User: The target is a Sel1 repeat family protein from Pseudomonas.

Target sequence: MRVAEWLLDSPRLSDSHNAKHLAGRLLKQPAREGVVAAQSRLGQLMCRECGNARDRRIGQDLLRSAARAGDRRAQQELGLIDD

Starting minibinder: DDDKEIFDRAFDYLFGDQGIEEHEEEITRALIAFRTAAHEYFDVRDDDPDEARYIAGVITEIARHLIDDLGRGLSSSMRRFIVSTSDFVRREVA

Computed backbone of the complex, before any changes:
């Protein structure tokens, strides 16, 4: 979890396609285990980086799960609350 | 995996469990990310060469960050280890 967030948020690494790819890989297991922040971040990544409707749908489902658990990032990404 | 064991021994010798957390916060975060990326690389390189190439790229980018931005907080032995690991994975996926 901490490594994936660092990869995505680091000013040096955040624009790297390689870094996004590894972050997504690292987030899959915590998201599967129900870690809300991982569901939120992976969902956001899948929706923004998707090349197909299936990945977008999976990302949206992750964001919905995180939003139901109260995650503000997921709520904002789905348009349920204002910035 | 012999390469993963060699990496872990060298990393633990240079940084130690307590040594990682005694560095500045950004150095600590980058070192943890470096080790994590190396472990993922060694776990995947035999089964998924395309994935290994992406991960080798991340290792190289983290190494550059450690050396260029954070190197003043690292010993010569630590910097050599980071560079050697980066060079090794780049050569392997070339």
């Amino acid at each position: 979890m901490r490594v994936a967030e660092w990869l995505l948020d680091s000013p040096r690494l955040s624009d790297s396609h390689n870094a996004k790819h590894l972050a997504g890989r690292l987030l899959k297991q915590p998201a599967r285990e129900g870690v809300v922040a991982a569901q939120s971040r992976l969902g956001q990544l899948m929706c923004r980086e998707c090349g197909n409707a299936r990945d977008r749908r999976i990302g949206q489902d992750l964001l919905r799960s995180a939003a139901r658990a109260g995650d503000r990032r997921a709520q904002q990404e789905l348009g349920l609350i204002d910035d | 995996d012999d390469d993963k064991e060699i990496f872990d021994r060298a990393f633990d010798y240079l940084f130690g469990d307590q040594g990682i957390e005694e560095h500045e916060e950004e150095i600590t975060r980058a070192l943890i990310a470096f080790r994590t990326a190396a472990h993922e690389y060694f776990d995947v390189r035999d089964d998924d060469p395309d994935e290994a190439r992406y991960i080798a790229g991340v290792i190289t980018e983290i190494a550059r960050h450690l050396i260029d931005d954070l190197g003043r907080g690292l010993s010569s032995s630590m910097r050599r280890f980071i560079v050697s690991t980066s060079d090794f994975v780049r050569r392997e996926v070339a």

All structures and binding changes here are computed predictions, unconfirmed by measurement.

The first edit to the binder is Asp69Asn, in helix 3, where Asp69 forms a salt bridge with target Arg12. Is it a predicted upgrade or downgrade?

Reply: A downgrade. No reliable pose emerges, so the new contacts are unknown. Asparagine keeps the size but drops the charge, which suggests the salt bridge matters.

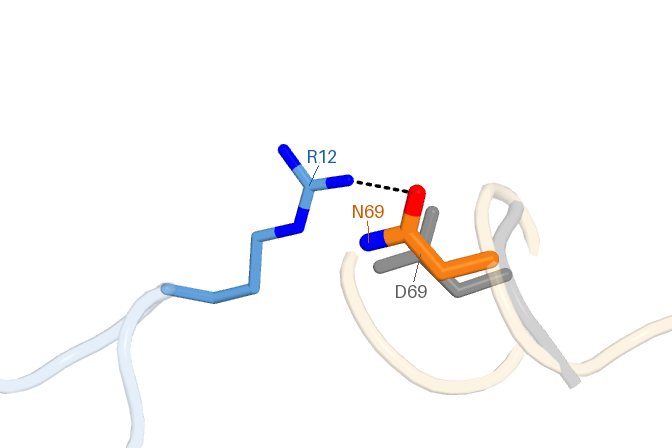
Asp69Asn beside target Arg12, with the old side chain gray, the new one orange and target residues blue. The close-ups each come from a single predicted structure, whose polar contacts are dashed; only those that persist from model to model count as bonds in the text.

User: Next come Gly57Ala, Arg64Phe and His65Asn, in helix 3. Gly57 grazes target Asn18, Arg64 grazes Arg12, and His65 packs against Trp6 and Arg12. Is this design predicted to bind less well than its parent?

Reply: No, about as well, so the parent stays. Ala57 rests on target Asn18, Phe64 finds no lasting contact, and Asn65 keeps Arg12 but loses Trp6. Gains and losses may cancel.

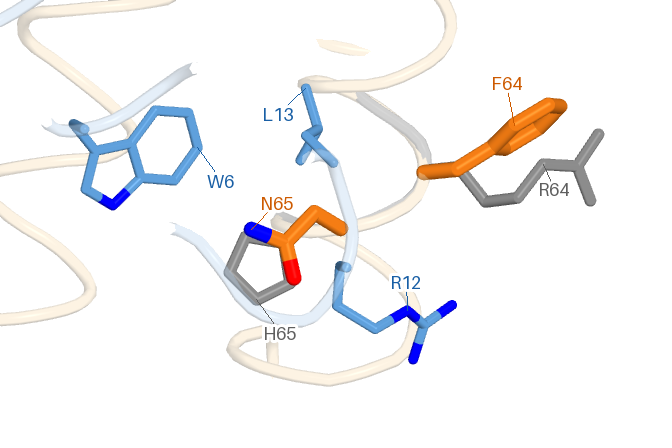
His65Asn and Arg64Phe with target Trp6, Arg12 and Leu13.

User: Tyr54, in helix 3, lies against target His21. Does predicted binding get worse or better with Tyr54Ser?

Reply: Better, and this becomes the parent. Ser54 hydrogen-bonds to target Asn18, although binder Glu61 loses its own bond to Asn18 and Glu51 stops packing on His21. A small hydroxyl side chain seems to suit this polar spot better than a bulky ring.

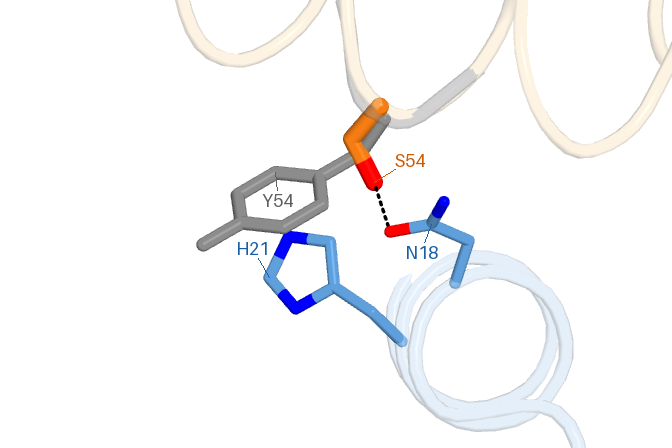
Tyr54Ser with target Asn18 and His21.

User: Glu40, in helix 2, touches target Leu22 and Leu26 and forms a salt bridge with Arg25. Is Glu40Val an expected upgrade or downgrade?

Reply: Neither; a sideways move that isn't kept. Val40 packs against target Leu22 and Arg25, and binder Glu51 regains His21. Nonpolar contact apparently makes up for the salt bridge.

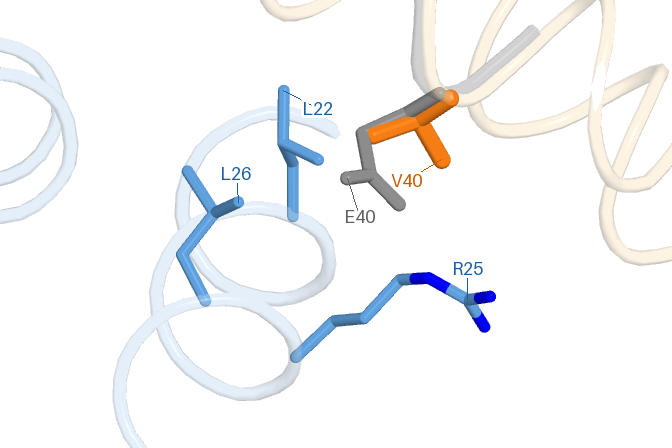
Glu40Val with target Leu22, Arg25 and Leu26.

User: Ser54Asp replaces the serine bonded to target Asn18. Is it modelled to bind less well than the parent?

Reply: Yes, far less well. Asp54 only brushes target Asn18 and His21, though binder Glu51 packs on His21 again. The hydrogen bond is gone, and a carboxylate may be costly to shield from water here.

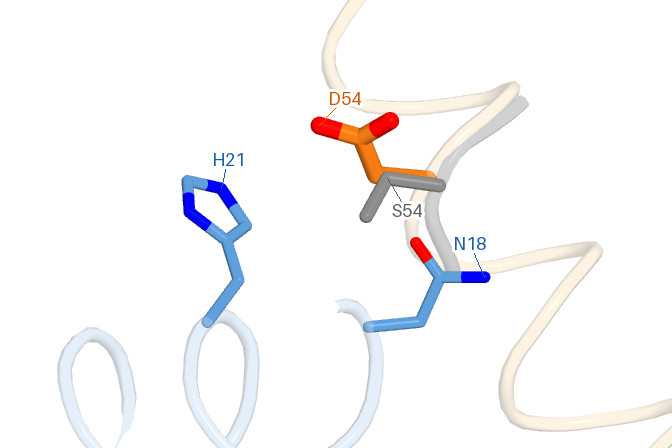
Ser54Asp with target Asn18 and His21.

User: Now His39Leu, Ser54Arg and Glu61Gln. His39, in helix 2, has no stable target contact, while in helix 3 Ser54 bonds to target Asn18 and Glu61 to Ser16. Is predicted binding worse or better?

Reply: Worse. Leu39 stays out of contact, Arg54 lies against target Asn18 and His21, and Gln61 keeps the Ser16 bond and adds Leu13. Binder Glu40 and Glu51 now pack on target Arg25, but Glu40 leaves both leucines and Glu26 loses its packing on Trp6. Losing the serine's bond may contribute, though no edit is isolated.

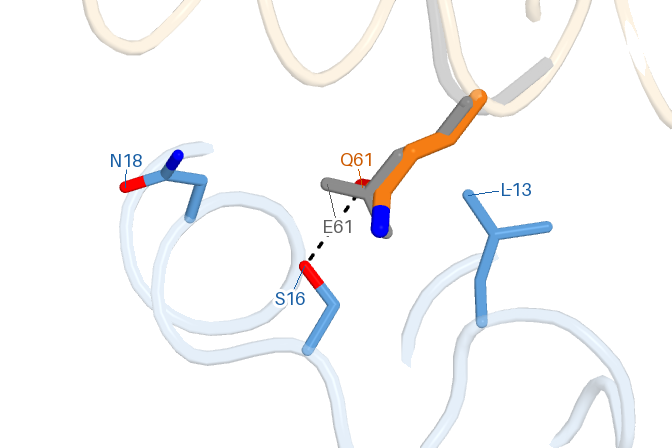
Glu61Gln with target Leu13, Ser16 and Asn18.

User: What about Glu26Trp, Glu40Leu and Glu61Asp? Glu26, in helix 2, hydrogen-bonds to and packs on target Trp6; Glu40 meets Leu22, Arg25 and Leu26; Glu61 bonds to Ser16. A predicted upgrade or downgrade?

Reply: A large downgrade, with no trustworthy pose to read contacts from. Since position 40 tolerates valine, bulk at 26 or shorter reach at 61 is more suspect, but that is a guess.

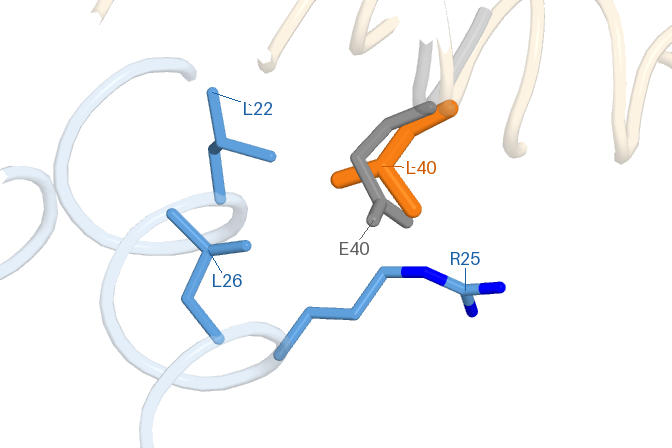
Glu40Leu with target Leu22, Arg25 and Leu26.

User: Next are Ala33Leu, Glu61Gly and His65Tyr. Ala33, in helix 2, sits against target Trp6, Glu61 bonds to Ser16, and His65 touches Trp6 and Arg12. Is this expected to bind less well?

Reply: Yes, much less well. Leu33 reaches target Val3, Trp6 and Leu7, Gly61 only grazes Leu13, and Tyr65 meets Arg12 and Leu13. Binder Ile32 gains Trp6, while Glu26 and Ala30 lose it. Leucine may crowd the tryptophan's pocket, and glycine both forfeits a hydrogen bond and tends to loosen helices.

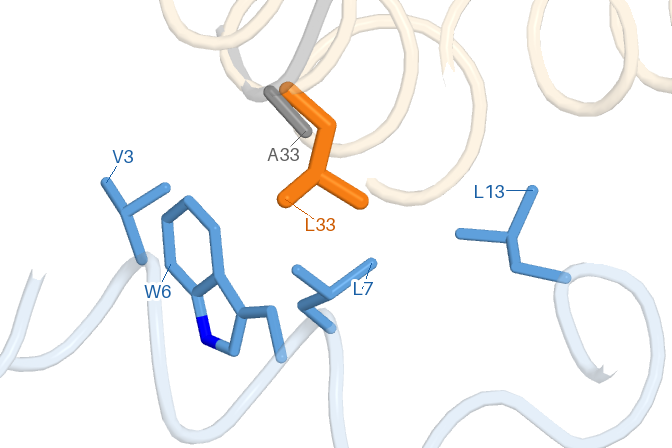
Ala33Leu with target Val3, Trp6, Leu7 and Leu13.

User: Asp17 sits in a binder loop without lasting target contact. Does Asp17Ala make computed binding worse or better?

Reply: Most likely neither, and the parent stays. Ala17 makes no lasting contact either, so this charge seems unimportant to the interface.

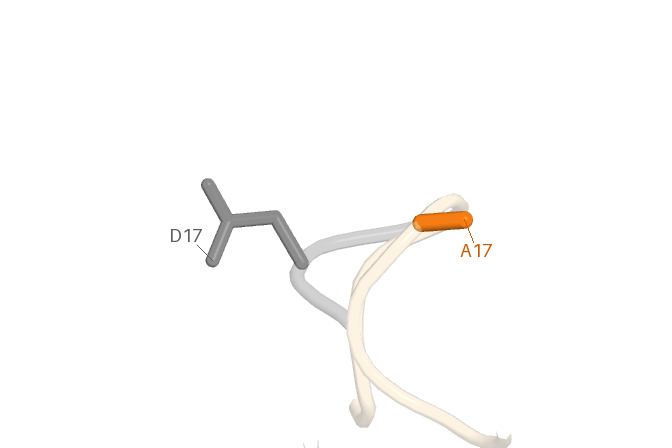
Asp17Ala, with the old binder laid onto the new pose and no target residue near enough to draw.

User: Now Glu40Ile and Ile62Val. Glu40 contacts target Leu22, Arg25 and Leu26, and Ile62, in helix 3, packs against Trp6. An upgrade or a downgrade in the prediction?

Reply: Neither, so they aren't kept. Ile40 rests on target Arg25 and Val62 still reaches Trp6. Binder Glu51 regains His21, and Glu61 its bond to Asn18. Again, the salt bridge at 40 looks dispensable.

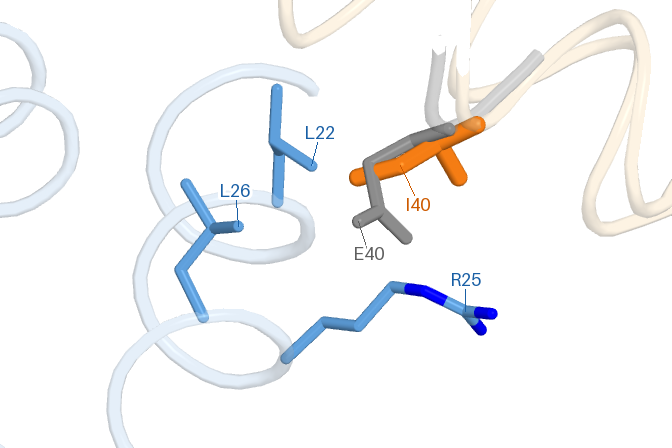
Glu40Ile with target Leu22, Arg25 and Leu26.

User: Arg29Asn, Ile32Leu and Glu40Val all fall in helix 2. Arg29 packs on target Trp6 near the like-charged Arg2, Ile32 grazes Val3, and Glu40 has the same partners as before. Is this predicted to bind less well?

Reply: No, it binds better in the model and becomes the parent. Asn29 keeps target Trp6 and hydrogen-bonds to Arg2, Leu32 packs against Arg2, and Val40 meets Leu22 and Arg25. Binder Glu51 regains His21. Glu40Val alone is neutral, so the gain plausibly comes from replacing repulsion near target Arg2 with favorable contacts, though the edits at 29 and 32 can't be separated.

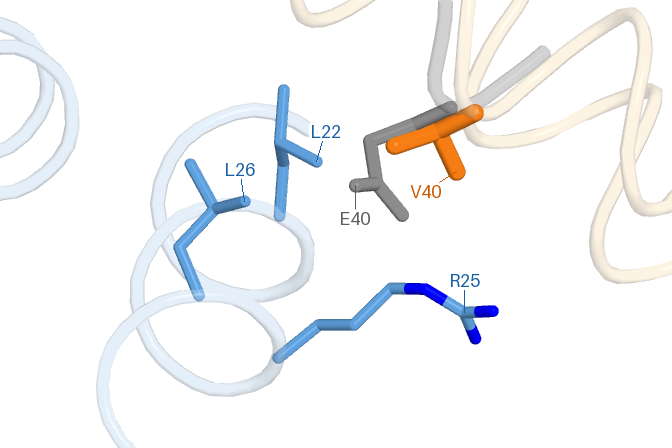
Glu40Val with target Leu22, Arg25 and Leu26.

User: Next are Ala30Leu and Val44Ser in helix 2, plus Ile62Val. Ala30 packs against target Trp6, Val44 brushes Arg25, and Ile62 now only grazes Trp6, Leu7 and Leu13. Is expected binding worse or better?

Reply: Far worse. Leu30 still touches target Trp6, Ser44 has no stable contact, and Val62 just brushes Leu13. Binder Glu26 abandons Trp6 for a salt bridge with Arg12, Arg64 moves away from Arg12, and Glu61 bonds to Asn18. Ile62Val was tolerated in an earlier pair, so crowding by Leu30 is a plausible cause, though Val44Ser may contribute.

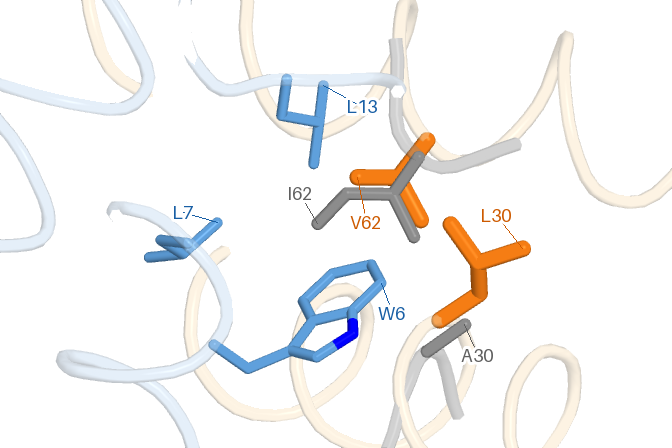
Ile62Val and Ala30Leu with target Trp6, Leu7 and Leu13.

User: What about Glu26Lys, Leu32Ser and Glu61Lys? Glu26 bonds to and packs on target Trp6, Leu32 lies against Arg2, and Glu61 bonds to Ser16. A predicted upgrade or downgrade?

Reply: A downgrade. Lys26 loses steady contact, Ser32 only brushes target Val3, and Lys61 touches Leu13 and Ser16 without the hydrogen bond. Binder Asn29 loses its bond to Arg2 and Asp68 its salt bridge with Arg12, although Arg64 also moves off Arg12. Added positive charge probably suits this arginine-rich surface poorly.

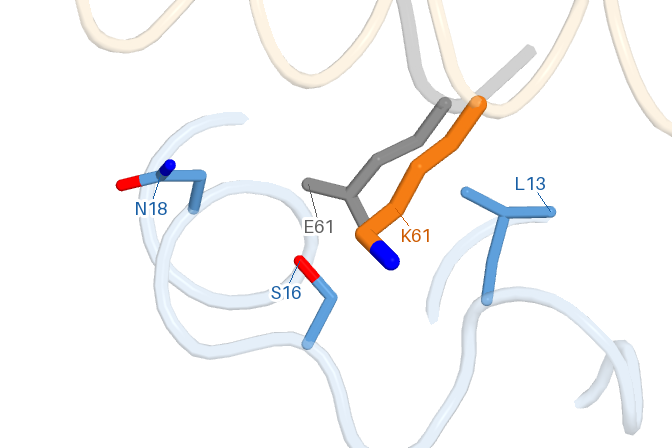
Glu61Lys with target Leu13, Ser16 and Asn18.

User: Binder Arg64 sits near target Arg12, another positive charge. Is Arg64Gln modelled to bind less well?

Reply: No, just as well, and the parent stays. Gln64 only grazes target Arg12. The repulsion it removes was presumably weak.

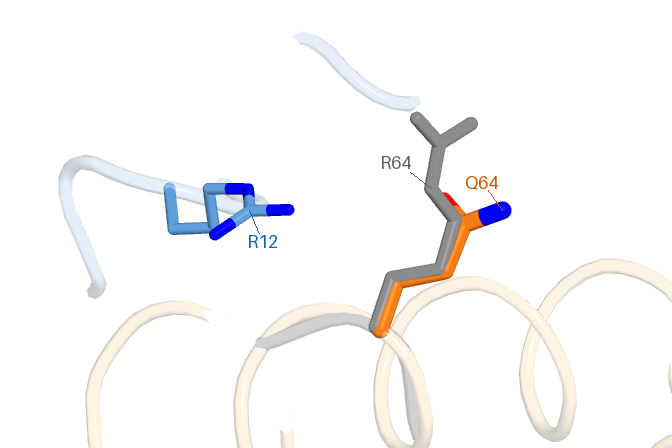
Arg64Gln with target Arg12.

User: Asp69Glu changes an aspartate salt-bridged to target Arg12. Does predicted binding get worse or better?

Reply: Worse. Glu69 keeps the salt bridge, but binder Asp68 loses its own. The longer side chain may upset the geometry that lets both acids share one arginine.

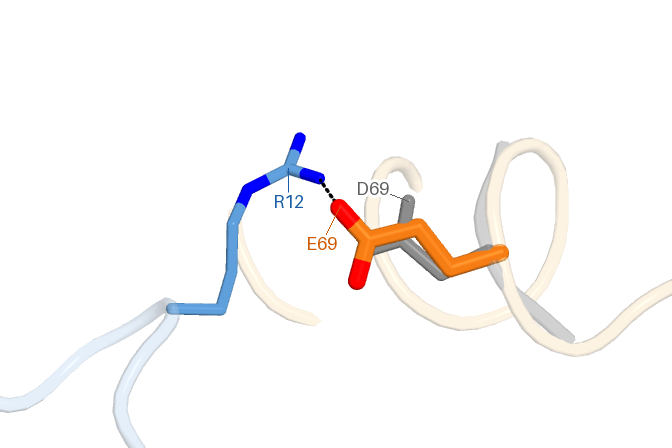
Asp69Glu with target Arg12.

User: Now Ala10Thr, in helix 1, and Glu25Ser, in the loop before helix 2. Neither old residue has a lasting target contact. An expected upgrade or downgrade?

Reply: An upgrade, and both edits are kept. Neither new side chain has steady contact with the target, but the backbone of binder Ile20, Glu21 and His23 now hydrogen-bonds to target Arg2. The edits may help the loop settle around that arginine, though the contacts don't show how, or which edit matters.

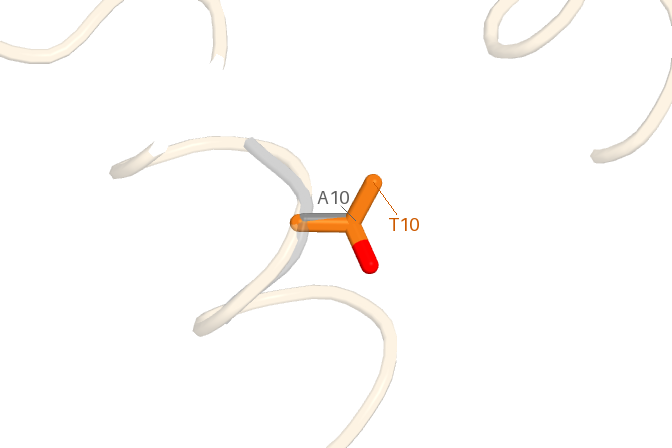
Ala10Thr, with no target residue near enough to draw.

User: Which design is best overall?

Reply: This last one, carrying Ala10Thr, Glu25Ser, Arg29Asn, Ile32Leu, Glu40Val and Tyr54Ser. It is predicted to bind far better than the start, with a confidently modelled interface.

Final sequence: DDDKEIFDRTFDYLFGDQGIEEHESEITNALLAFRTAAHVYFDVRDDDPDEARSIAGVITEIARHLIDDLGRGLSSSMRRFIVSTSDFVRREVA

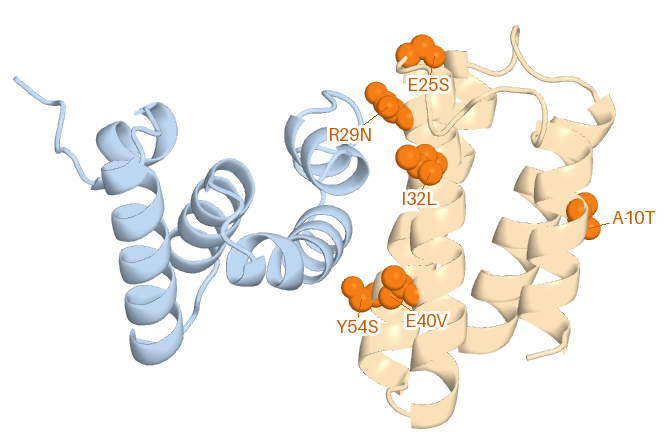
The final complex, with the target pale blue, the binder pale orange and side chains that differ from the start as orange spheres.

User: What does this target want from a binder?

Reply: The predictions favor a close fit around target Trp6, from binder Glu26, Asn29, Ala30, Ala33, Ile62 and His65. Target Arg2 is best met by neutral hydrogen-bond partners, namely Thr28, Asn29 and the loop backbone, with Leu32 packed alongside. Target Arg12 favors short acids at binder positions 68 and 69.

Binder position 54 does best with a small, neutral serine bonding to target Asn18, while Glu61 reaches Ser16 and Glu51 holds His21 and Arg25. Binder Thr36, Val40, Ile55 and Val58 cover the nonpolar patch of target Val3, Ala19, Leu22 and Leu26, though position 40 also accepts glutamate or isoleucine.

The predictions argue against neutralizing or lengthening Asp69 and against charge or bulk at 54. Less certainly, since these edits come in groups, they disfavor enlarging Ala30 or Ala33, replacing Glu26 or Glu61, and adding positive charge near the target's arginines.